Q: What are the two sequences?

A: The target, the bacterial ribonuclease VapC: MIVLDTNVLSETMKPDPDDRAMIWFRAQSRDRLFTTAITKVEMLYGLRTMEHSERKEKKSAVINAILNVDFAGKVLSFDRDAARRYAEIFASRKEAGRPIEEFDAMIAAIAQSKGAILATRNVKDFVNCDIEVVNPWAVS

The starting binder, a nanobody: EVQLVESGGGLVQAGGSLGLSCSASGLSARDNDFGWYRQAPGKQREFVARIYSDGTIVYADTVKGRFTISRDNAKNTVYLQMNSLKPEDTAVYYCSSFEFLYTFYWGQGTLVTVSS

Backbone model:
């Protein structure tokens, strides 16, 4: 199980995505790829704030298909187990003097609750979260 | 470059049938995923059907049992057979292709009008 953060999933929607990330994606089985309700929040919010245009219409259709078709049953919730793990992650990072952003802590907690690998470009944002992290852009 | 060209749109009576086709050039139909989307006047573009390169097929709930997506890899063409058409199926229908999950190409669309 691999959880994609928002930046990783967004790369797959670009017309000319980075080759390193795409090599990593092509090596993965679709059945192993998951995302989170937090990423869904970020994507839907981004659409909501765009001005009306044909570009918005196309992007909305793509994002909704990805979330509801490609990731059907694979958009992980922030549940009771994730909430327990969030409290520990958030408190531990604050005590270490390296506070983590709330959405990042939620994603980390979801990934930890599932024993999943987190795919992210921002590996350093997830230090000391007791999760395995991979950077698709750093793979050669 | 990649080009997707839809054809087969037109006027049809409610309860009728219509077949759409999408001719692809600049990519191999065998190695790519394809989909159909539609946009009614004043509405957002919505998903209709998808066919993956591995043969997996998915439909929107609103068209299940009425629409059939298929492909002919030898002709580099994707089809949408629409049966039991309703006035609410009136829209511009767009073909799209996906290289893996992350690249979208769009056709210019073909208009389908379903009269009551």
């Amino acid at each position: 199980m691999i959880v994609l953060d928002t930046n990783v999933l967004s790369e797959t929607m670009k017309p000319d995505p980075d080759d390193r990330a795409m090599i990593w994606f092509r090596a993965q089985s679709r059945d192993r790829l998951f995302t989170t309700a937090i990423t869904k929040v970020e994507m839907l919010y981004g659409l909501r704030t765009m001005e009306h245009s044909e570009r918005k219409e196309k992007k909305s259709a793509v994002i909704n298909a990805i979330l509801n078709v490609d990731f059907a049953g694979k958009v992980l919730s922030f549940d009771r187990d994730a909430a327990r793990r969030y409290a520990e992650i958030f408190a531990s990072r604050k005590e270490a003097g390296r506070p983590i952003e709330e959405f990042d802590a939620m994603i980390a907690a979801i990934a930890q609750s599932k024993g999943a690998i987190l795919a992210t470009r921002n590996v350093k944002d997830f230090v000391n979260c007791d999760i395995e992290v991979v950077n698709p852009w750093a793979v050669s | 470059e990649v080009q997707l060209v839809e054809s087969g749109g037109g006027l049809v009576q409610a309860g009728g049938s219509l077949g759409l086709s999408c001719s692809a050039s600049g990519l191999s139909a065998r190695d790519n995923d394809f989909g159909w989307y539609r946009q009614a006047p004043g509405k957002q573009r919505e998903f209709v059907a998808r066919i993956y390169s591995d043969g997996t097929i998915v439909y929107a709930d609103t068209v299940k049992g009425r629409f059939t997506i298929s492909r002919d890899n030898a002709k580099n063409t994707v089809y949408l057979q629409m049966n039991s058409l309703k006035p609410e199926d009136t829209a511009v229908y767009y073909c799209s292709s996906f290289e893996f999950l992350y690249t979208f190409y769009w056709g210019q669309g073909t208009l389908v009008t379903v009269s009551s």

Q: Where do they meet?

A: The site is mostly helical, with nonpolar target residues such as M13, M22, F25, I66 and V69 among charged ones such as R26, R30 and D70. The nanobody meets it with its CDR loops and framework, numbered here sequentially along the chain. All structures and changes in binding are computed by a structure prediction model, not measured.

Q: What does L101S do in the binder's CDR3, where the leucine rests against target D70?

A: It is predicted to impair binding and is not kept. The variant has no reliable pose, but serine may be too small and polar to replace the leucine's packing.

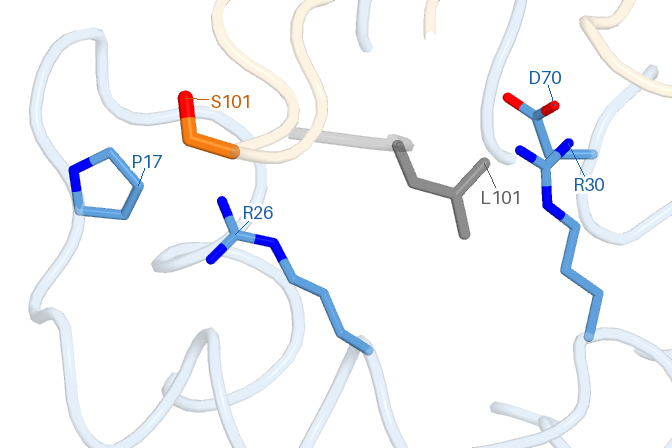
L101S overlaid on the earlier pose near target R30 and D70, with the old side chain gray, the new one orange and target residues blue. These views use one predicted model apiece and draw its polar contacts as dashes; the text follows the consensus of the predictions, so the two can differ.

Q: Binder R50, in CDR2, forms a salt bridge with target D70. What about R50Y?

A: This is computed to be strongly unfavorable, so arginine stays. The model cannot place the variant with confidence; the likely cost is the positive charge opposite D70.

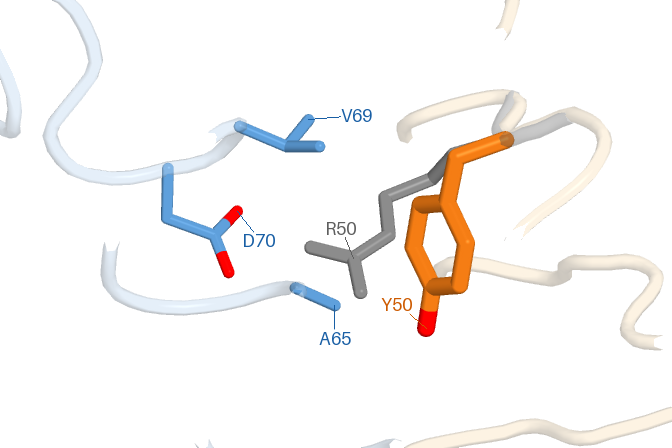
R50Y overlaid on the earlier pose, with target A65, V69 and D70.

Q: And R50M with F104M, replacing that same arginine and a CDR3 ring that lies on target V62?

A: The pair is predicted to diminish binding sharply and is dropped. Its pose is uncertain. Methionine is long and flexible like arginine but uncharged, which again suggests the salt bridge matters, though F104M may contribute.

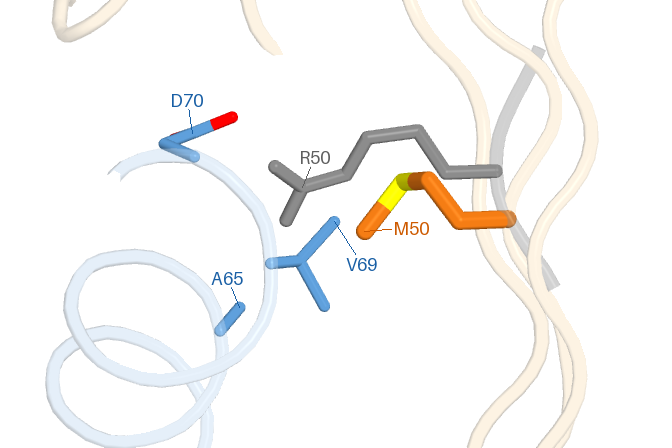
R50M beside target A65, V69 and D70.

Q: The next step combines L101I and F104Y, at the residues touching target D70 and V62. What happens?

A: Predicted binding is about the same, and the starting design remains the current lead. Binder I101 packs against target I66, while Y104 only grazes target P15. Binder D33 loses its salt bridge to target R30, and binder Y102 leaves target P17. Isoleucine may preserve the nonpolar bulk that serine lacks.

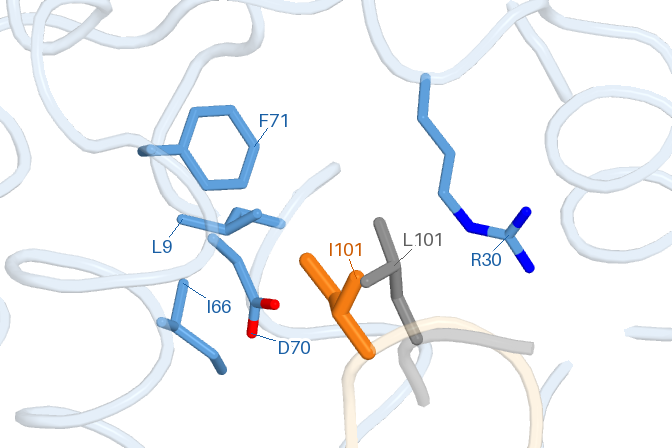
L101I among target L9, I66, D70 and F71.

Q: Binder Y102 packs on target T12, P17 and M22, with a hydrogen bond to R26 and a backbone-to-backbone one to T12. Binder T103 only brushes the target around P15. What of Y102A with T103P?

A: The computed effect is roughly neutral, so neither is adopted. A102 contacts target M13, P103 contacts target V62, and binder D33 again loses its salt bridge. The tyrosine ring seems dispensable, at least alongside this proline.

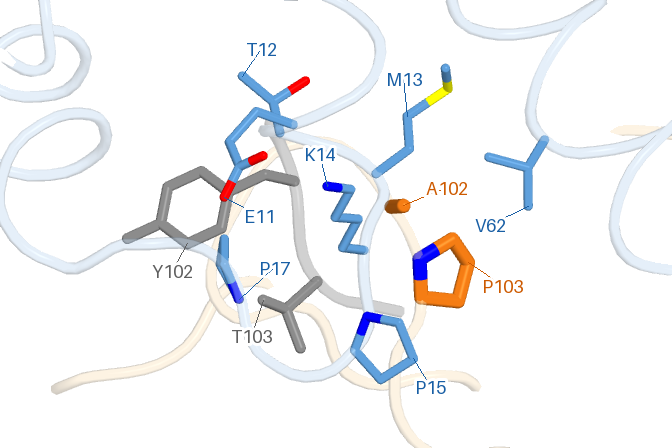
Y102A and T103P near target T12, M13, P15 and V62.

Q: How about F100L with F104W, where the two CDR3 rings sit on target F25 and V62?

A: Together they are expected to hurt, and the current lead stands. No dependable pose emerges. Leucine may fit F25 less well, or tryptophan may be too bulky; this step cannot separate the two.

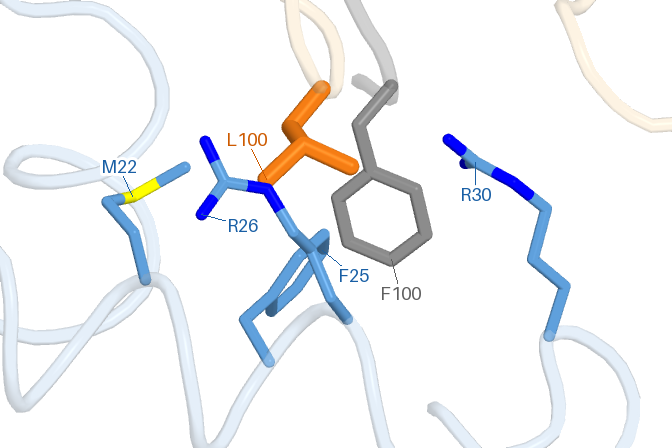
F100L with target M22, F25, R26 and R30.

Q: Binder Y52, in CDR2, lies against target R30 and hydrogen-bonds to D70. What if Y52D joins Y102A, which removes the ring by target T12 and M22?

A: The combination is computed to be unfavorable and is set aside, with its pose unresolved. Since Y102A is tolerated with T103P, suspicion leans toward the short aspartate, which may bring negative charge near D70 without pairing well with R30.

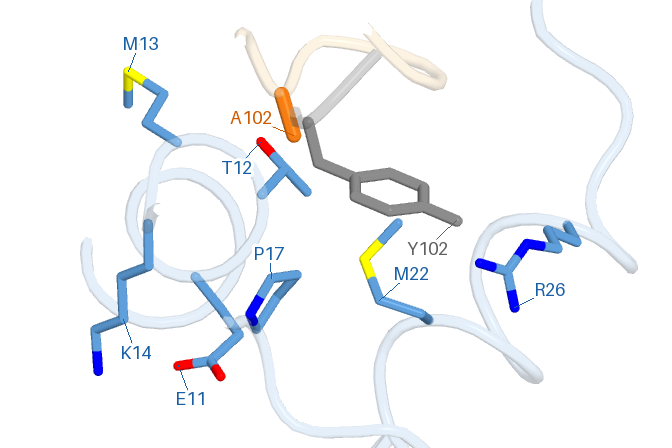
Y102A near target T12, M13, M22 and R26.

Q: What about Y52F with F100L, changing the binder's contacts with target R30, D70 and F25?

A: Binding is predicted to be greatly impaired, so both are discarded. There is no trustworthy pose to inspect. Phenylalanine lacks the hydroxyl that can bond to D70, but F100L is also a suspect.

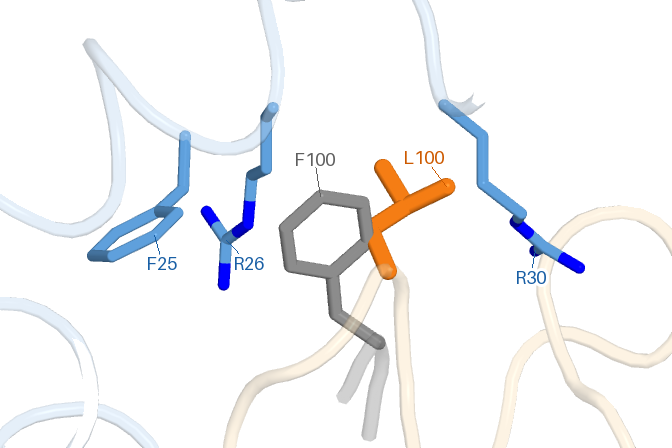
F100L beside target F25, R26 and R30.

Q: And Y52F with F100Y, taking a hydroxyl from the ring by target D70 and adding one to the ring on target F25?

A: This is expected to hurt badly, leaving the current lead unchanged. The pose is again uncertain. Y52F is common to both steps, though position 100 may also tolerate little change.

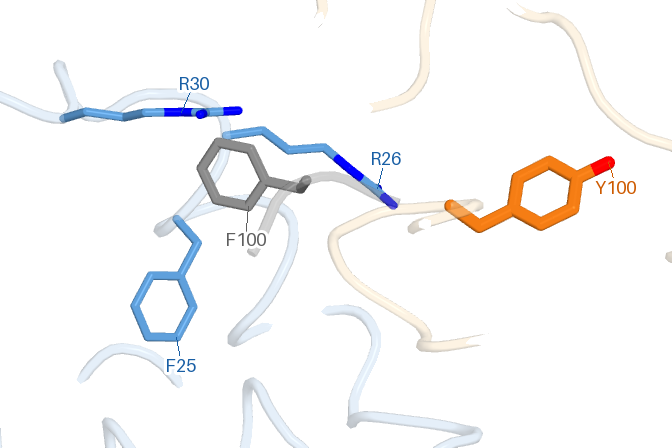
F100Y overlaid on the earlier pose, with target F25, R26 and R30.

Q: What does Y102W do alone, replacing the tyrosine that touches target T12, P17, M22 and R26?

A: It is predicted to improve binding and becomes the current lead. W102 packs against target L9, T12 and F25, although the tyrosine's hydrogen bonds are gone, as is the one from binder Q39 to target E57. The larger ring plausibly compensates by covering nonpolar surface.

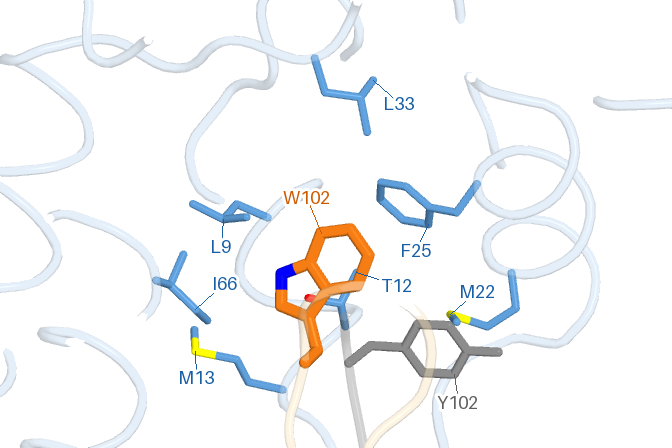
Y102W among target L9, T12, M13 and F25.

Q: In this lead, binder F100 rests on target R26, and Y52 still meets target R30 and D70. What about Y52V with F100Y?

A: The pair is computed to be highly unfavorable and is not carried forward. With no convincing pose, the cause is unclear. Valine offers no polar group to R30 or D70, and F100Y may carry its own cost.

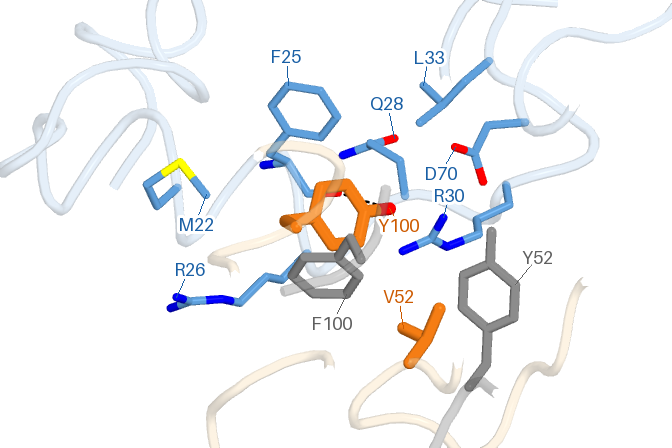
F100Y and Y52V near target F25, R26, R30 and D70.

Q: Binder L101 now touches target R30, D70 and F71, while F104 has no stable contact. How do L101Y and F104L fare?

A: They are predicted to boost binding, and both enter the current lead. Y101 packs against target L9, I66, D70 and F71, whereas L104 merely skims P15. Binder F100 gains target T12 and M22. Binder W102 forms the backbone bond to T12 but leaves L9 and F25, and binder Y37 leaves target A65. The tyrosine may fill a nonpolar patch better than leucine, though its effect is not isolated.

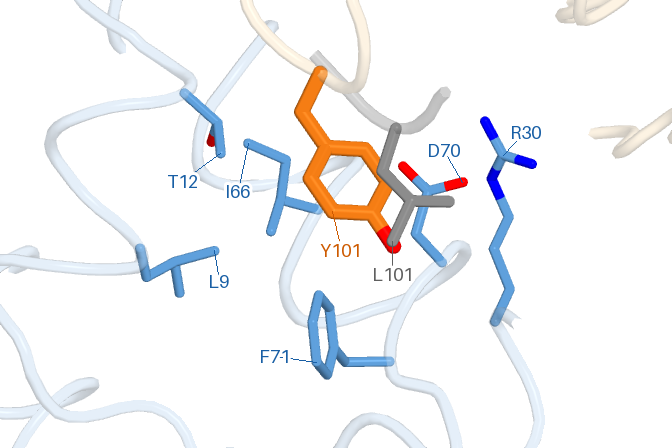
L101Y among target L9, I66, D70 and F71.

Q: Binder F98, in CDR3, has no lasting target contact. W102 lies along target T12 through P15, bonding to the backbones of T12 and K14. What about F98R with W102A?

A: This step is expected to help, and it becomes the current lead. R98 forms a salt bridge with target D70, while A102 keeps the backbone bond to T12 and contacts M13. Binder Y101 gains target T12, binder Y37 regains target A65, and a close approach of like charges between binder R45 and target K58 disappears. A second arginine at D70 may help, and the backbone bond needs no large side chain, but neither substitution can claim sole credit.

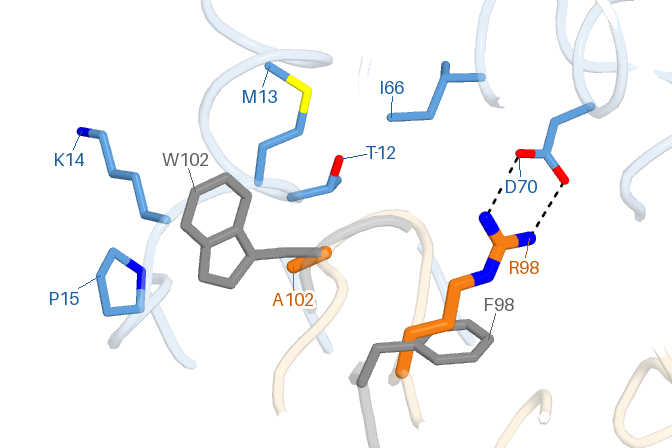
W102A and F98R with target T12, M13, I66 and D70.

Q: What of Y52E with I57T in the binder's CDR2? The tyrosine contacts target R30 and D70, and the isoleucine has no consistent partner.

A: Predicted binding hardly changes, so the current lead holds. E52 forms a salt bridge with target R30 but sits near the negative D70, and T57 still makes no stable contact. Binder R98 approaches the positive R30, and binder F100 trades target R26 for R30 and L33. Attraction and repulsion may roughly cancel.

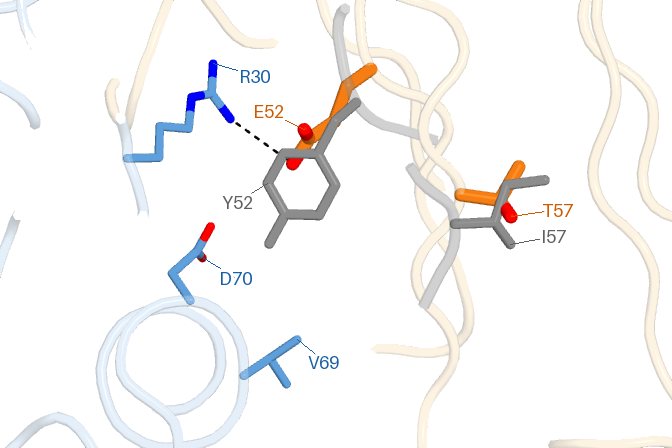
Y52E and I57T with target R30, V69 and D70.

Q: Binder F100 lies against target M22, F25 and R26. What does F100N do?

A: It is predicted to diminish binding severely and is rejected. N100 hydrogen-bonds to the backbone of target K14 instead. Binder E99 and Y101 gain contacts, but framework Y37 loses target A61 and A65, and binder R45 loses target K58. A small amide probably cannot replace the ring's packing, and the wider interface shifts.

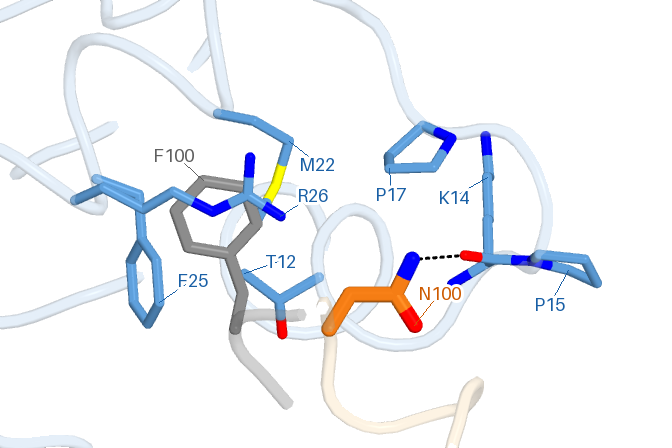
F100N with target K14, M22, F25 and R26.

Q: Which design is best overall?

A: The lead from the F98R and W102A step, which differs from the start by F98R, L101Y, Y102A and F104L. It is predicted to bind far better, with a confidently modelled interface.

Its sequence: EVQLVESGGGLVQAGGSLGLSCSASGLSARDNDFGWYRQAPGKQREFVARIYSDGTIVYADTVKGRFTISRDNAKNTVYLQMNSLKPEDTAVYYCSSREFYATLYWGQGTLVTVSS

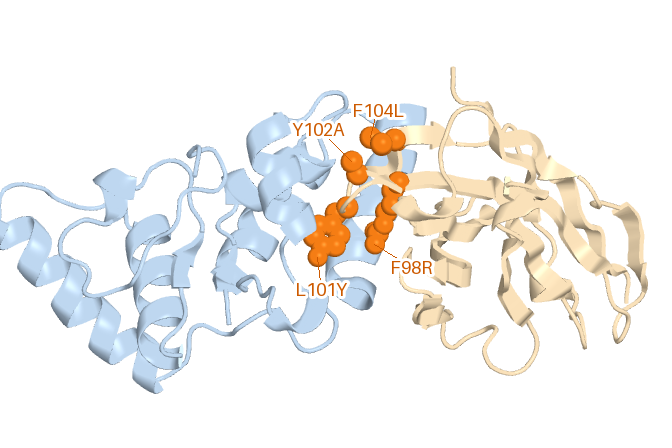
The final complex, with the target pale blue, the binder pale orange and the side chains that differ from the start as orange spheres.

Q: What does this target want from a binder?

A: The predictions favor positive charge at target D70, supplied by binder R50 and R98. They favor phenylalanine at binder position 100 against target M22, F25 and R26, and a bulky residue at 101, with tyrosine reaching target L9, I66 and F71. Position 102 can be small while its backbone bonds to target T12, and 104 makes little contact. Position 52 seems to need a polar group that reaches target R30 or D70, as tyrosine and glutamate do.

Around this core, binder D54 and E99 pair with target R30 and R26. Binder Y37, R45, F47, V58 and W106 cover the target helix from K58 to V69, and binder Q39 bonds to target E57.

The predictions argue against removing the charge at binder position 50 or placing small polar residues at 100 or 101. They also caution against leucine or tyrosine at 100 and phenylalanine, valine or aspartate at 52, though those appear only in paired substitutions.